# Minibinder design against a bacterial DUF1737 domain-containing protein

Target sequence: MENKLKYRLITGKDDANFCKKISELLNEGYKLYEAPSCTFNGQDVIVAQALILNECDNLDIGFKRTVK

Starting minibinder: SARERFLFREAVRFAGSWIMQGDEERAERAMEEIRRAFFRLSPEERREEVERVRELAEGGMEGYREIARRLLELLAQ

Co-folded model of the target and the binder:
Amino acid sequence: MENKLKYRLITGKDDANFCKKISELLNEGYKLYEAPSCTFNGQDVIVAQALILNECDNLDIGFKRTVK
Amino acid sequence: SARERFLFREAVRFAGSWIMQGDEERAERAMEEIRRAFFRLSPEERREEVERVRELAEGGMEGYREIARRLLELLAQ
């Protein structure tokens, strides 16, 4: 099983810890993808932010766009 | 109100995301939304939310430092 997934969807409370989780992925080469989503669960604002591994367009971990 | 505070936080998260994605045009439009939502907040809420954005910036996403700076300018008005 690959250690780095091409797509990540990170969710959590809208706080600094969420930003820290996102930053860790950015340091691994991920880029933010699309607008985040926000919702209010009655107590906290909950954020979802997608990221994609876009450090290099040719960087594939054994899986490519071969099945166009 | 809780609704106005949610809309402000949503605008901030959008703006931070666009900044980090390098989409300058969408980031500036999101900053305009932040400004509008900011002035719907009470003065006490404004101070609270600016401090909260400064705390978000501690999470290492640089876009929030820029947002915090611009909000501090708005507070000074």
């Amino acid at each position: 099983m690959e250690n780095k997934l091409k797509y990540r969807l990170i969710t959590g409370k809208d706080d600094a810890n969420f930003c820290k989780k996102i930053s860790e992925l950015l340091n691994e080469g991920y880029k933010l993808y699309e607008a985040p989503s926000c919702t209010f669960n009655g107590q906290d604002v909950i954020v979802a932010q997608a990221l994609i591994l876009n450090e290099c367009d040719n960087l594939d971990i054994g899986f490519k766009r071969t099945v166009k | 109100s809780a609704r106005e505070r949610f809309l402000f936080r949503e605008a901030v998260r959008f703006a931070g995301s666009w900044i980090m994605q390098g989409d300058e045009e969408r980031a500036e439009r999101a900053m305009e939304e932040i400004r509008r939502a900011f002035f719907r907040l009470s003065p006490e809420e404004r101070r609270e939310e600016v401090e909260r954005v400064r705390e978000l910036a501690e999470g290492g996403m640089e876009g929030y430092r820029e947002i915090a700076r611009r909000l501090l300018e708005l507070l000074a008005q």

All structures and effects on binding described here were computational predictions, not measurements.

## Helix 1 and the patch around target Cys19

The first candidate changed binder Glu10 to His, and computed binding went down sharply. Glu10, on helix 1, had rested against the target's Cys38, but with His the model could not place the binder reliably. That lone contact did not explain so large an effect, and the starting design remained the template.

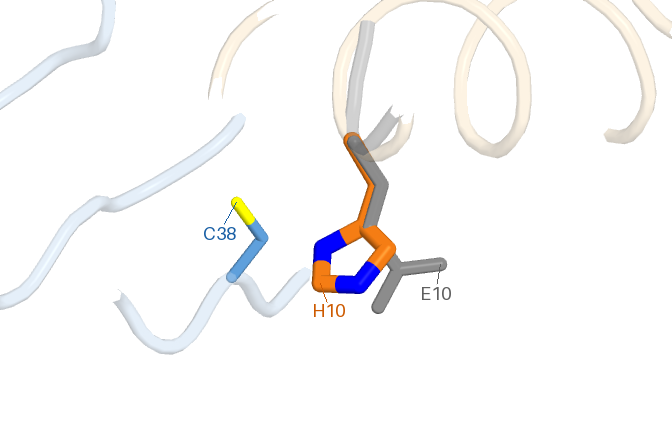
Glu10 to His, overlaid on the earlier pose near Cys38, with the old side chain gray, the new one orange and target residues blue. The close-ups each come from a single predicted structure, whose polar contacts are dashed; the discussion ignores those that don't recur across predictions.

Replacing Phe14 with Tyr on the same helix was predicted to be neutral. Phe had covered the target's Ala35 and Pro36, while Tyr met only Pro36. Keeping an aromatic ring against the proline may have been enough. The template was unchanged.

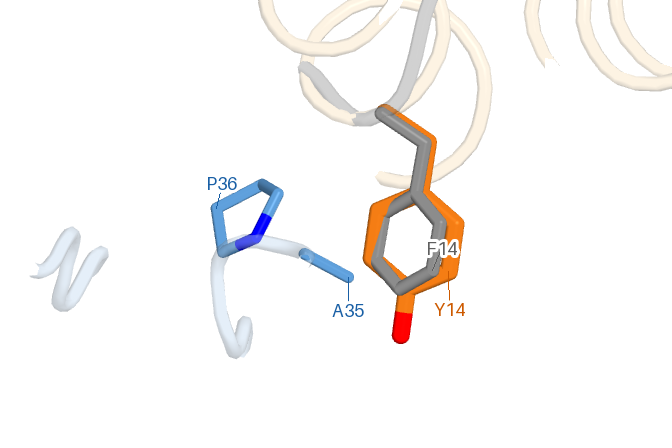
Phe14 to Tyr beside target Ala35 and Pro36.

Leu56 to Trp, together with Met61 to Gly, made the modelled interaction much stronger. On helix 3, Leu56 had touched the target's Asp15 and Cys19, whereas Trp lay over Ala16 and Cys19, small residues that a broad ring can cover. In the following loop, Met61 had contacted target Cys19 and Ile22, while Gly only grazed Ser23. Binder Tyr64 now reached target Ile22, Met20 reached target Leu26, and Arg13 gained a hydrogen bond to the backbone of target Asp15, although some other contacts were lost. Neither replacement could be credited alone, and both entered the template.

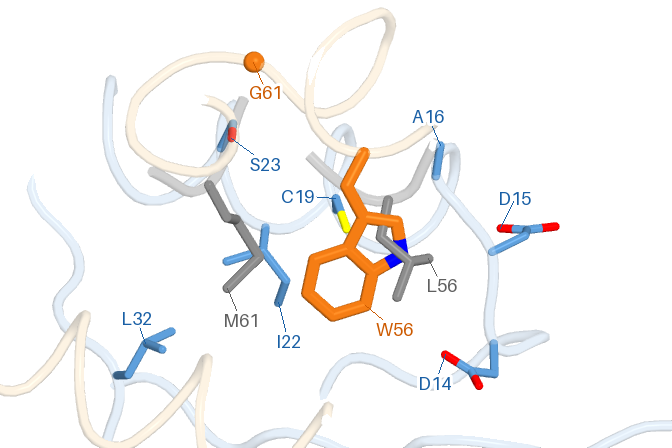
Leu56 to Trp and Met61 to Gly, with target Asp15, Ala16, Cys19, Ile22 and Ser23.

Trp18 to Tyr was predicted to be strongly deleterious. This helix 1 tryptophan had lain against the target's Glu34 and Ala35, and no dependable pose emerged without it. The smaller, more polar ring may have covered that loop less well.

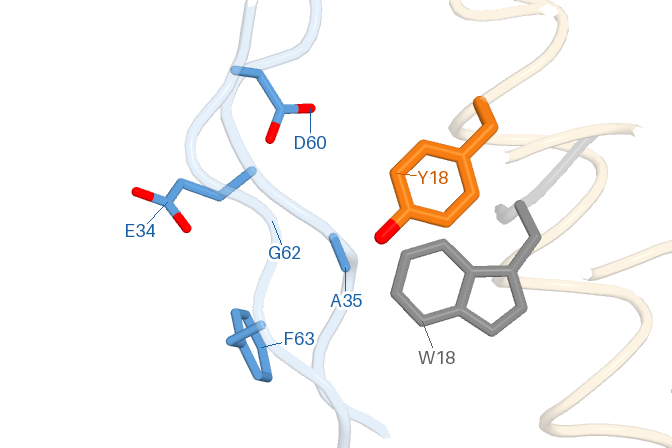
Trp18 to Tyr near target Glu34 and Ala35.

With Trp56 changed to Val, the candidate was inferior by the score. Val still touched the target's Ala16 and Cys19, but binder Arg13 lost its hydrogen bond to the Asp15 backbone. The larger ring probably filled this site better, and Trp stayed.

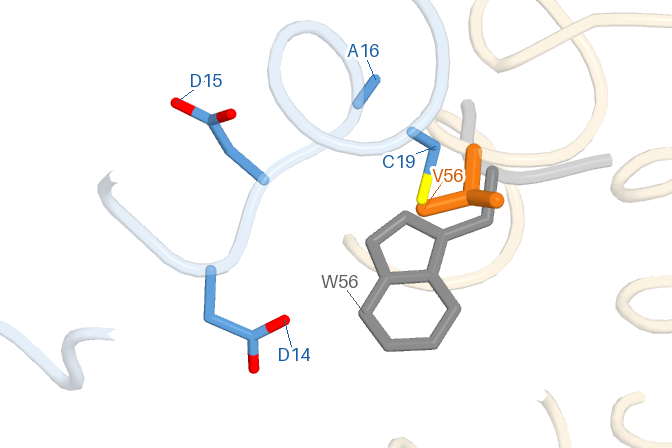
Trp56 to Val, with target Asp14, Asp15, Ala16 and Cys19.

Computed binding fell steeply when Gly61 was changed to Leu. Leu made fuller contact with the target's Ser23 and reached Cys19, and binder Trp56 picked up target Asp14 and Asp15. However, the binder lost three links: Tyr64 to Cys19, Met20 to Leu26, and a hydrogen bond from the Gly60 backbone to Ser23. Bulk in this loop seemed to displace useful neighbouring contacts.

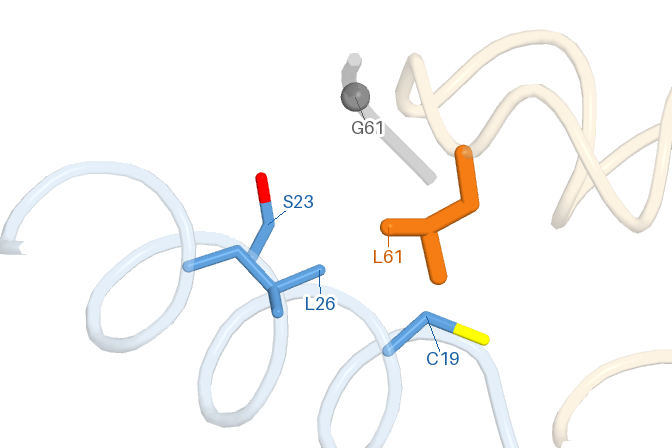
Gly61 to Leu near target Cys19, Ser23 and Leu26, with the old binder overlaid on the new pose.

Phe14 to Glu left the modelled interaction much weaker, and the binder's position became uncertain. Unlike the earlier Tyr, Glu offered no ring to the target's Ala35 and Pro36, and its charge was probably a poor match for that nonpolar surface.

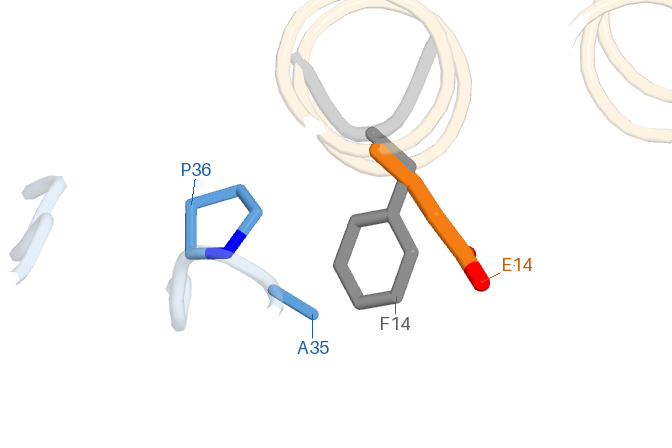
Phe14 to Glu, overlaid on the earlier pose beside target Ala35 and Pro36.

The candidate with Tyr64 changed to Leu was far inferior by the score. From helix 4, Tyr had spanned the target's Cys19 and Ile22, while the Leu version had no reliable pose. Hydrophobicity alone apparently did not replace the ring's reach and flat face.

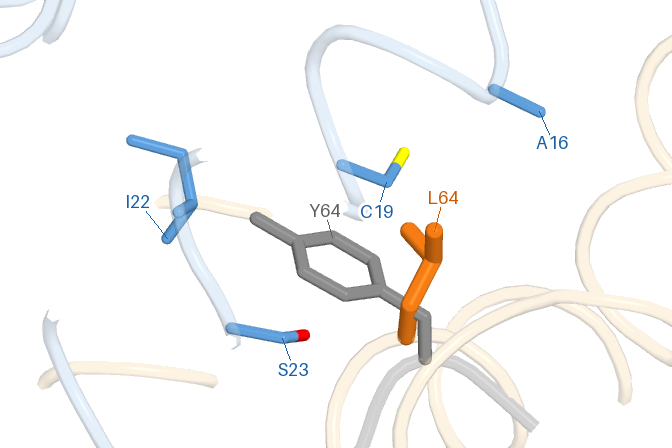
Tyr64 to Leu, overlaid on the earlier pose near target Cys19 and Ile22.

## Helix 2 and the target's C-terminal tail

Ala30 to Tyr was predicted to be beneficial. Ala, on helix 2, had made no consistent contact with the target, whereas Tyr formed a hydrogen bond to the backbone of target Lys68. Its length and hydroxyl probably let it secure the tail. This candidate became the template, in which binder Glu10 also formed a salt bridge with Lys68 and Phe14 lay against that lysine.

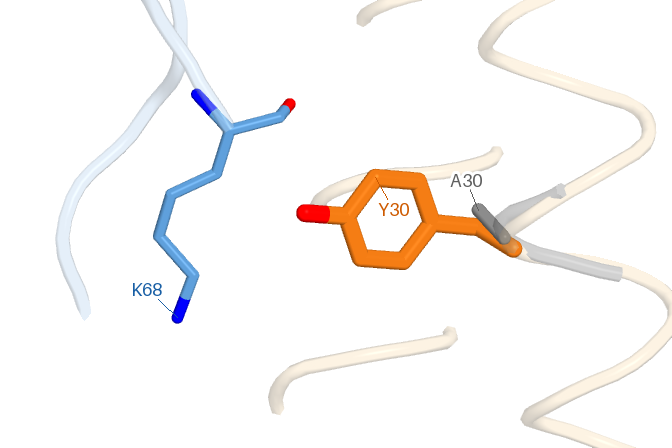
Ala30 to Tyr beside target Lys68.

## The target's strands and the loop at Asp14

Changing Ser17 to Thr on helix 1 left computed binding about level. Thr preserved the contact with target Pro36 and the hydrogen bond to target Gln49, presumably through the hydroxyl it shares with Ser, and also touched Leu32. Binder Arg13 and Gln21 traded some partners with no evident net gain, so Ser stayed.

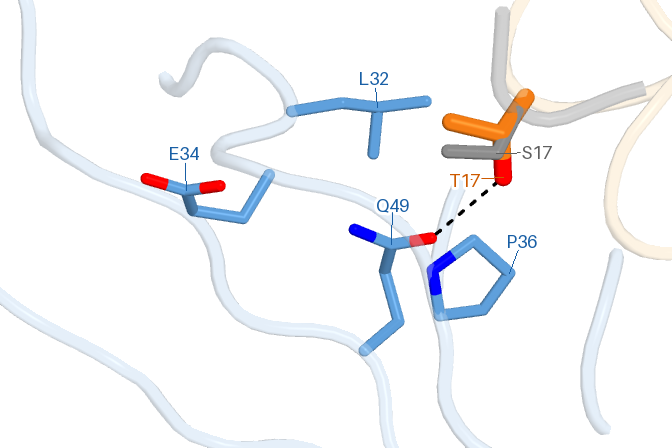
Ser17 to Thr, with target Leu32, Glu34, Pro36 and Gln49.

Phe6 to Tyr, near the start of helix 1, was also predicted to be neutral. Both rings sat on the target's Cys38, Thr39, Phe40 and Val45. Tyr added a hydrogen bond to the Cys38 backbone, but binder Arg9 lost its salt bridge and other contacts with target Asp14, which may have cancelled the gain. The template kept Phe.

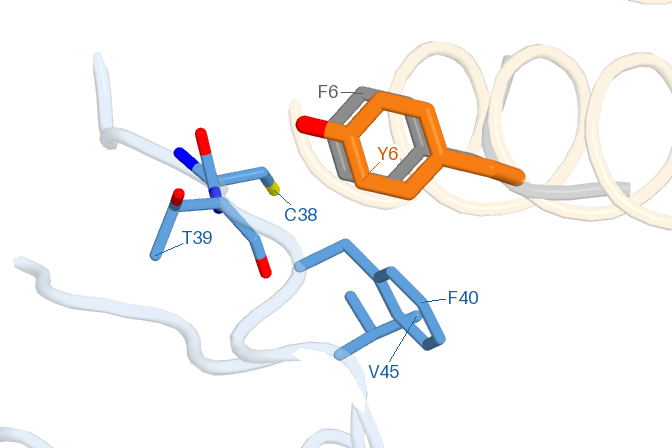
Phe6 to Tyr against target Cys38, Thr39, Phe40 and Val45.

When Phe6 to Tyr was combined with Gln21 to Asn, the modelled interaction weakened greatly. The pose could not be established with confidence. Gln21, at the other end of helix 1, had touched the target's Leu32 and Tyr33 and hydrogen-bonded to the Glu34 backbone. Since Tyr6 alone had been tolerated, the likelier cause was Asn, whose amide sits one carbon closer to the helix.

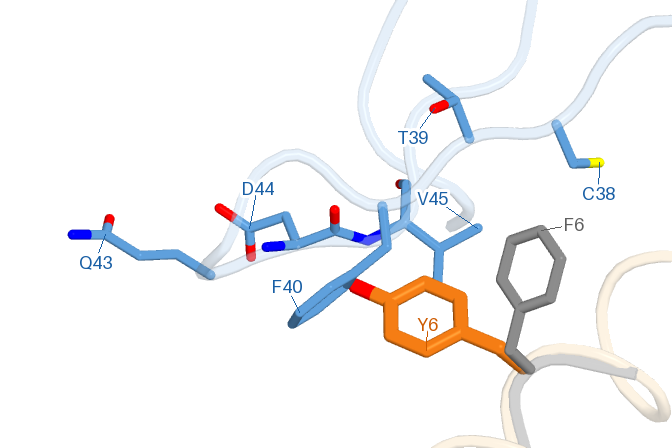
Phe6 to Tyr, overlaid on the earlier pose near target Cys38, Thr39, Phe40 and Val45.

Glu10 to Asp with Phe14 to Tyr was predicted to be highly deleterious. No trustworthy pose was found. Glu10 had reached the target's Cys38 and Lys68, and Asp may have been too short to do so despite its matching charge. Tyr14 had been tolerated, but before Phe14 came to touch Lys68, so it could also have contributed.

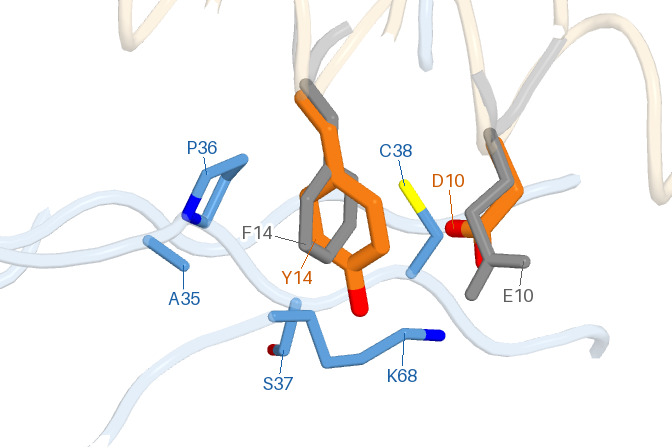
Glu10 to Asp and Phe14 to Tyr, overlaid on the earlier pose with target Ala35, Pro36, Cys38 and Lys68.

A candidate carrying Arg13 to Lys and Arg52 to His was far inferior by the score. Lys13 kept the salt bridge to target Asp14 and still touched Cys38 and Val47, but lost target Phe18 and the hydrogen bond to the Asp15 backbone. On helix 3, His52 kept the hydrogen bond to the Asp14 backbone but not the salt bridge. Binder Arg9 also lost contacts with Asp14. Arginine's broad, charged tip can serve several partners at once, which may have mattered at either position.

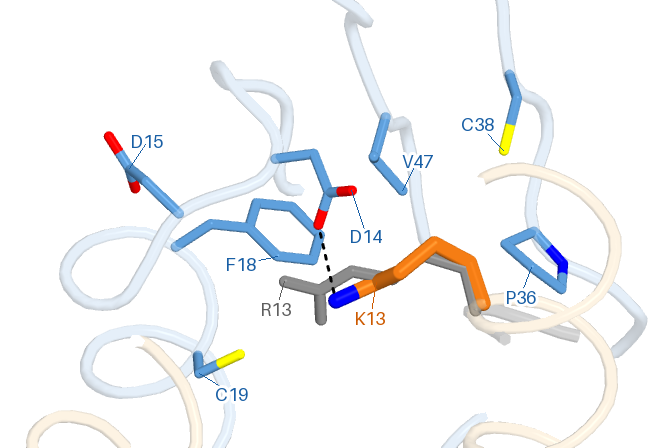
Arg13 to Lys, with target Asp14, Asp15, Phe18, Cys38 and Val47.

Computed binding dropped heavily with Phe6 to Leu plus Arg52 to Phe. The binder could no longer be positioned with confidence. Leu removed the ring that had covered the target's strands around Phe40, while Phe52 could not supply a salt bridge to target Asp14. Either loss, or both, could have been responsible.

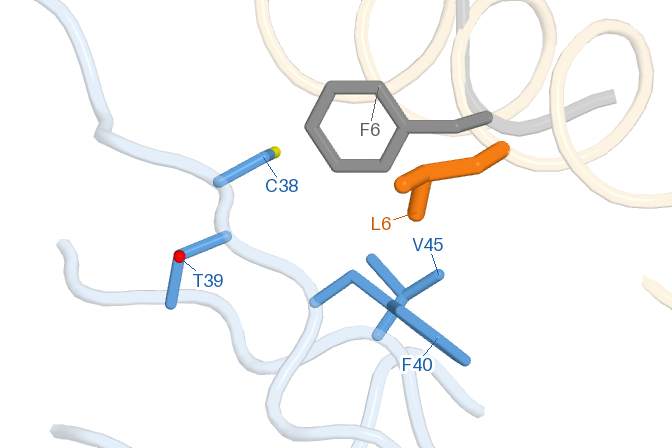
Phe6 to Leu, overlaid on the earlier pose near target Cys38, Thr39, Phe40 and Val45.

Arg9 to Ala with Phe14 to Ile made the modelled interaction weaker. Arg9 had formed a salt bridge and a backbone hydrogen bond with target Asp14 and leaned on Val45, but Ala hardly reached either residue. Ile14 retained target Pro36 while losing Ala35 and Lys68. Both smaller side chains gave up contacts, and their effects could not be separated.

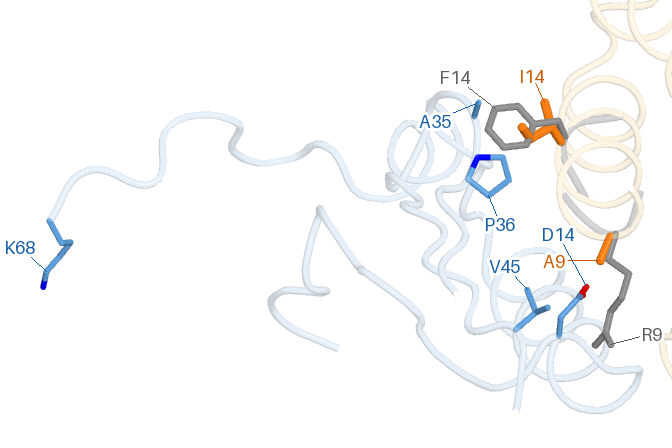
Arg9 to Ala and Phe14 to Ile, with target Asp14, Ala35, Pro36, Val45 and Lys68.

## Helix 2 beside target Val67

Arg26 to Met was predicted to be strongly deleterious. Arg had rested against Val67 in the target's tail, while Met made no lasting contact with the target. Losing this one nonpolar contact did not readily explain the size of the drop.

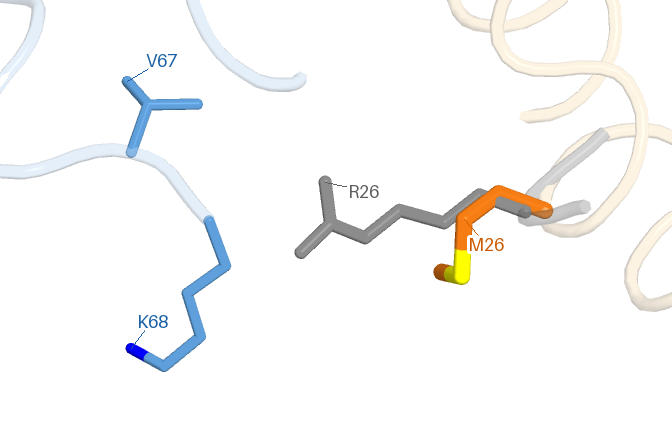
Arg26 to Met near target Val67 and Lys68.

## The resulting interface

The best design carried Ala30 to Tyr, Leu56 to Trp and Met61 to Gly. It had a confidently modelled interface and was far superior to the start by the score.

Best design: SARERFLFREAVRFAGSWIMQGDEERAERYMEEIRRAFFRLSPEERREEVERVREWAEGGGEGYREIARRLLELLAQ

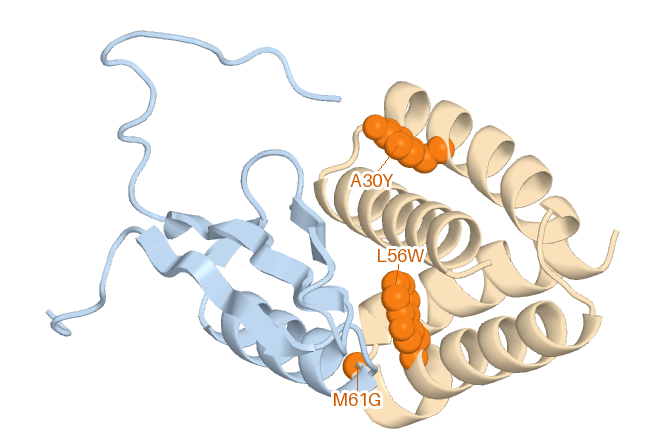
The whole complex, with the target pale blue, the binder pale orange and side chains that differ from the start as orange spheres.

The predictions favored aromatic cover for the target's nonpolar patches: Phe or Tyr at binder position 6 for the strands around Phe40, a ring at 14 for Pro36, Trp18 for Ala35, and Trp56 and Tyr64 around Cys19. Alongside Trp56, they preferred Gly to Leu at 61.

Among polar contacts, they favored keeping binder Arg9, Arg13 and Arg52 around target Asp14, although these were only replaced in paired changes. Ser or Thr at 17 suited target Gln49, and Gln21 suited the Glu34 backbone. Binder Glu10, Arg26 and Tyr30 engaged the target's tail.

The changes to avoid, by these predictions, were shrinking the aromatic side chains, putting an acid against target Pro36, adding bulk at 61, and shortening or neutralizing the long polar side chains.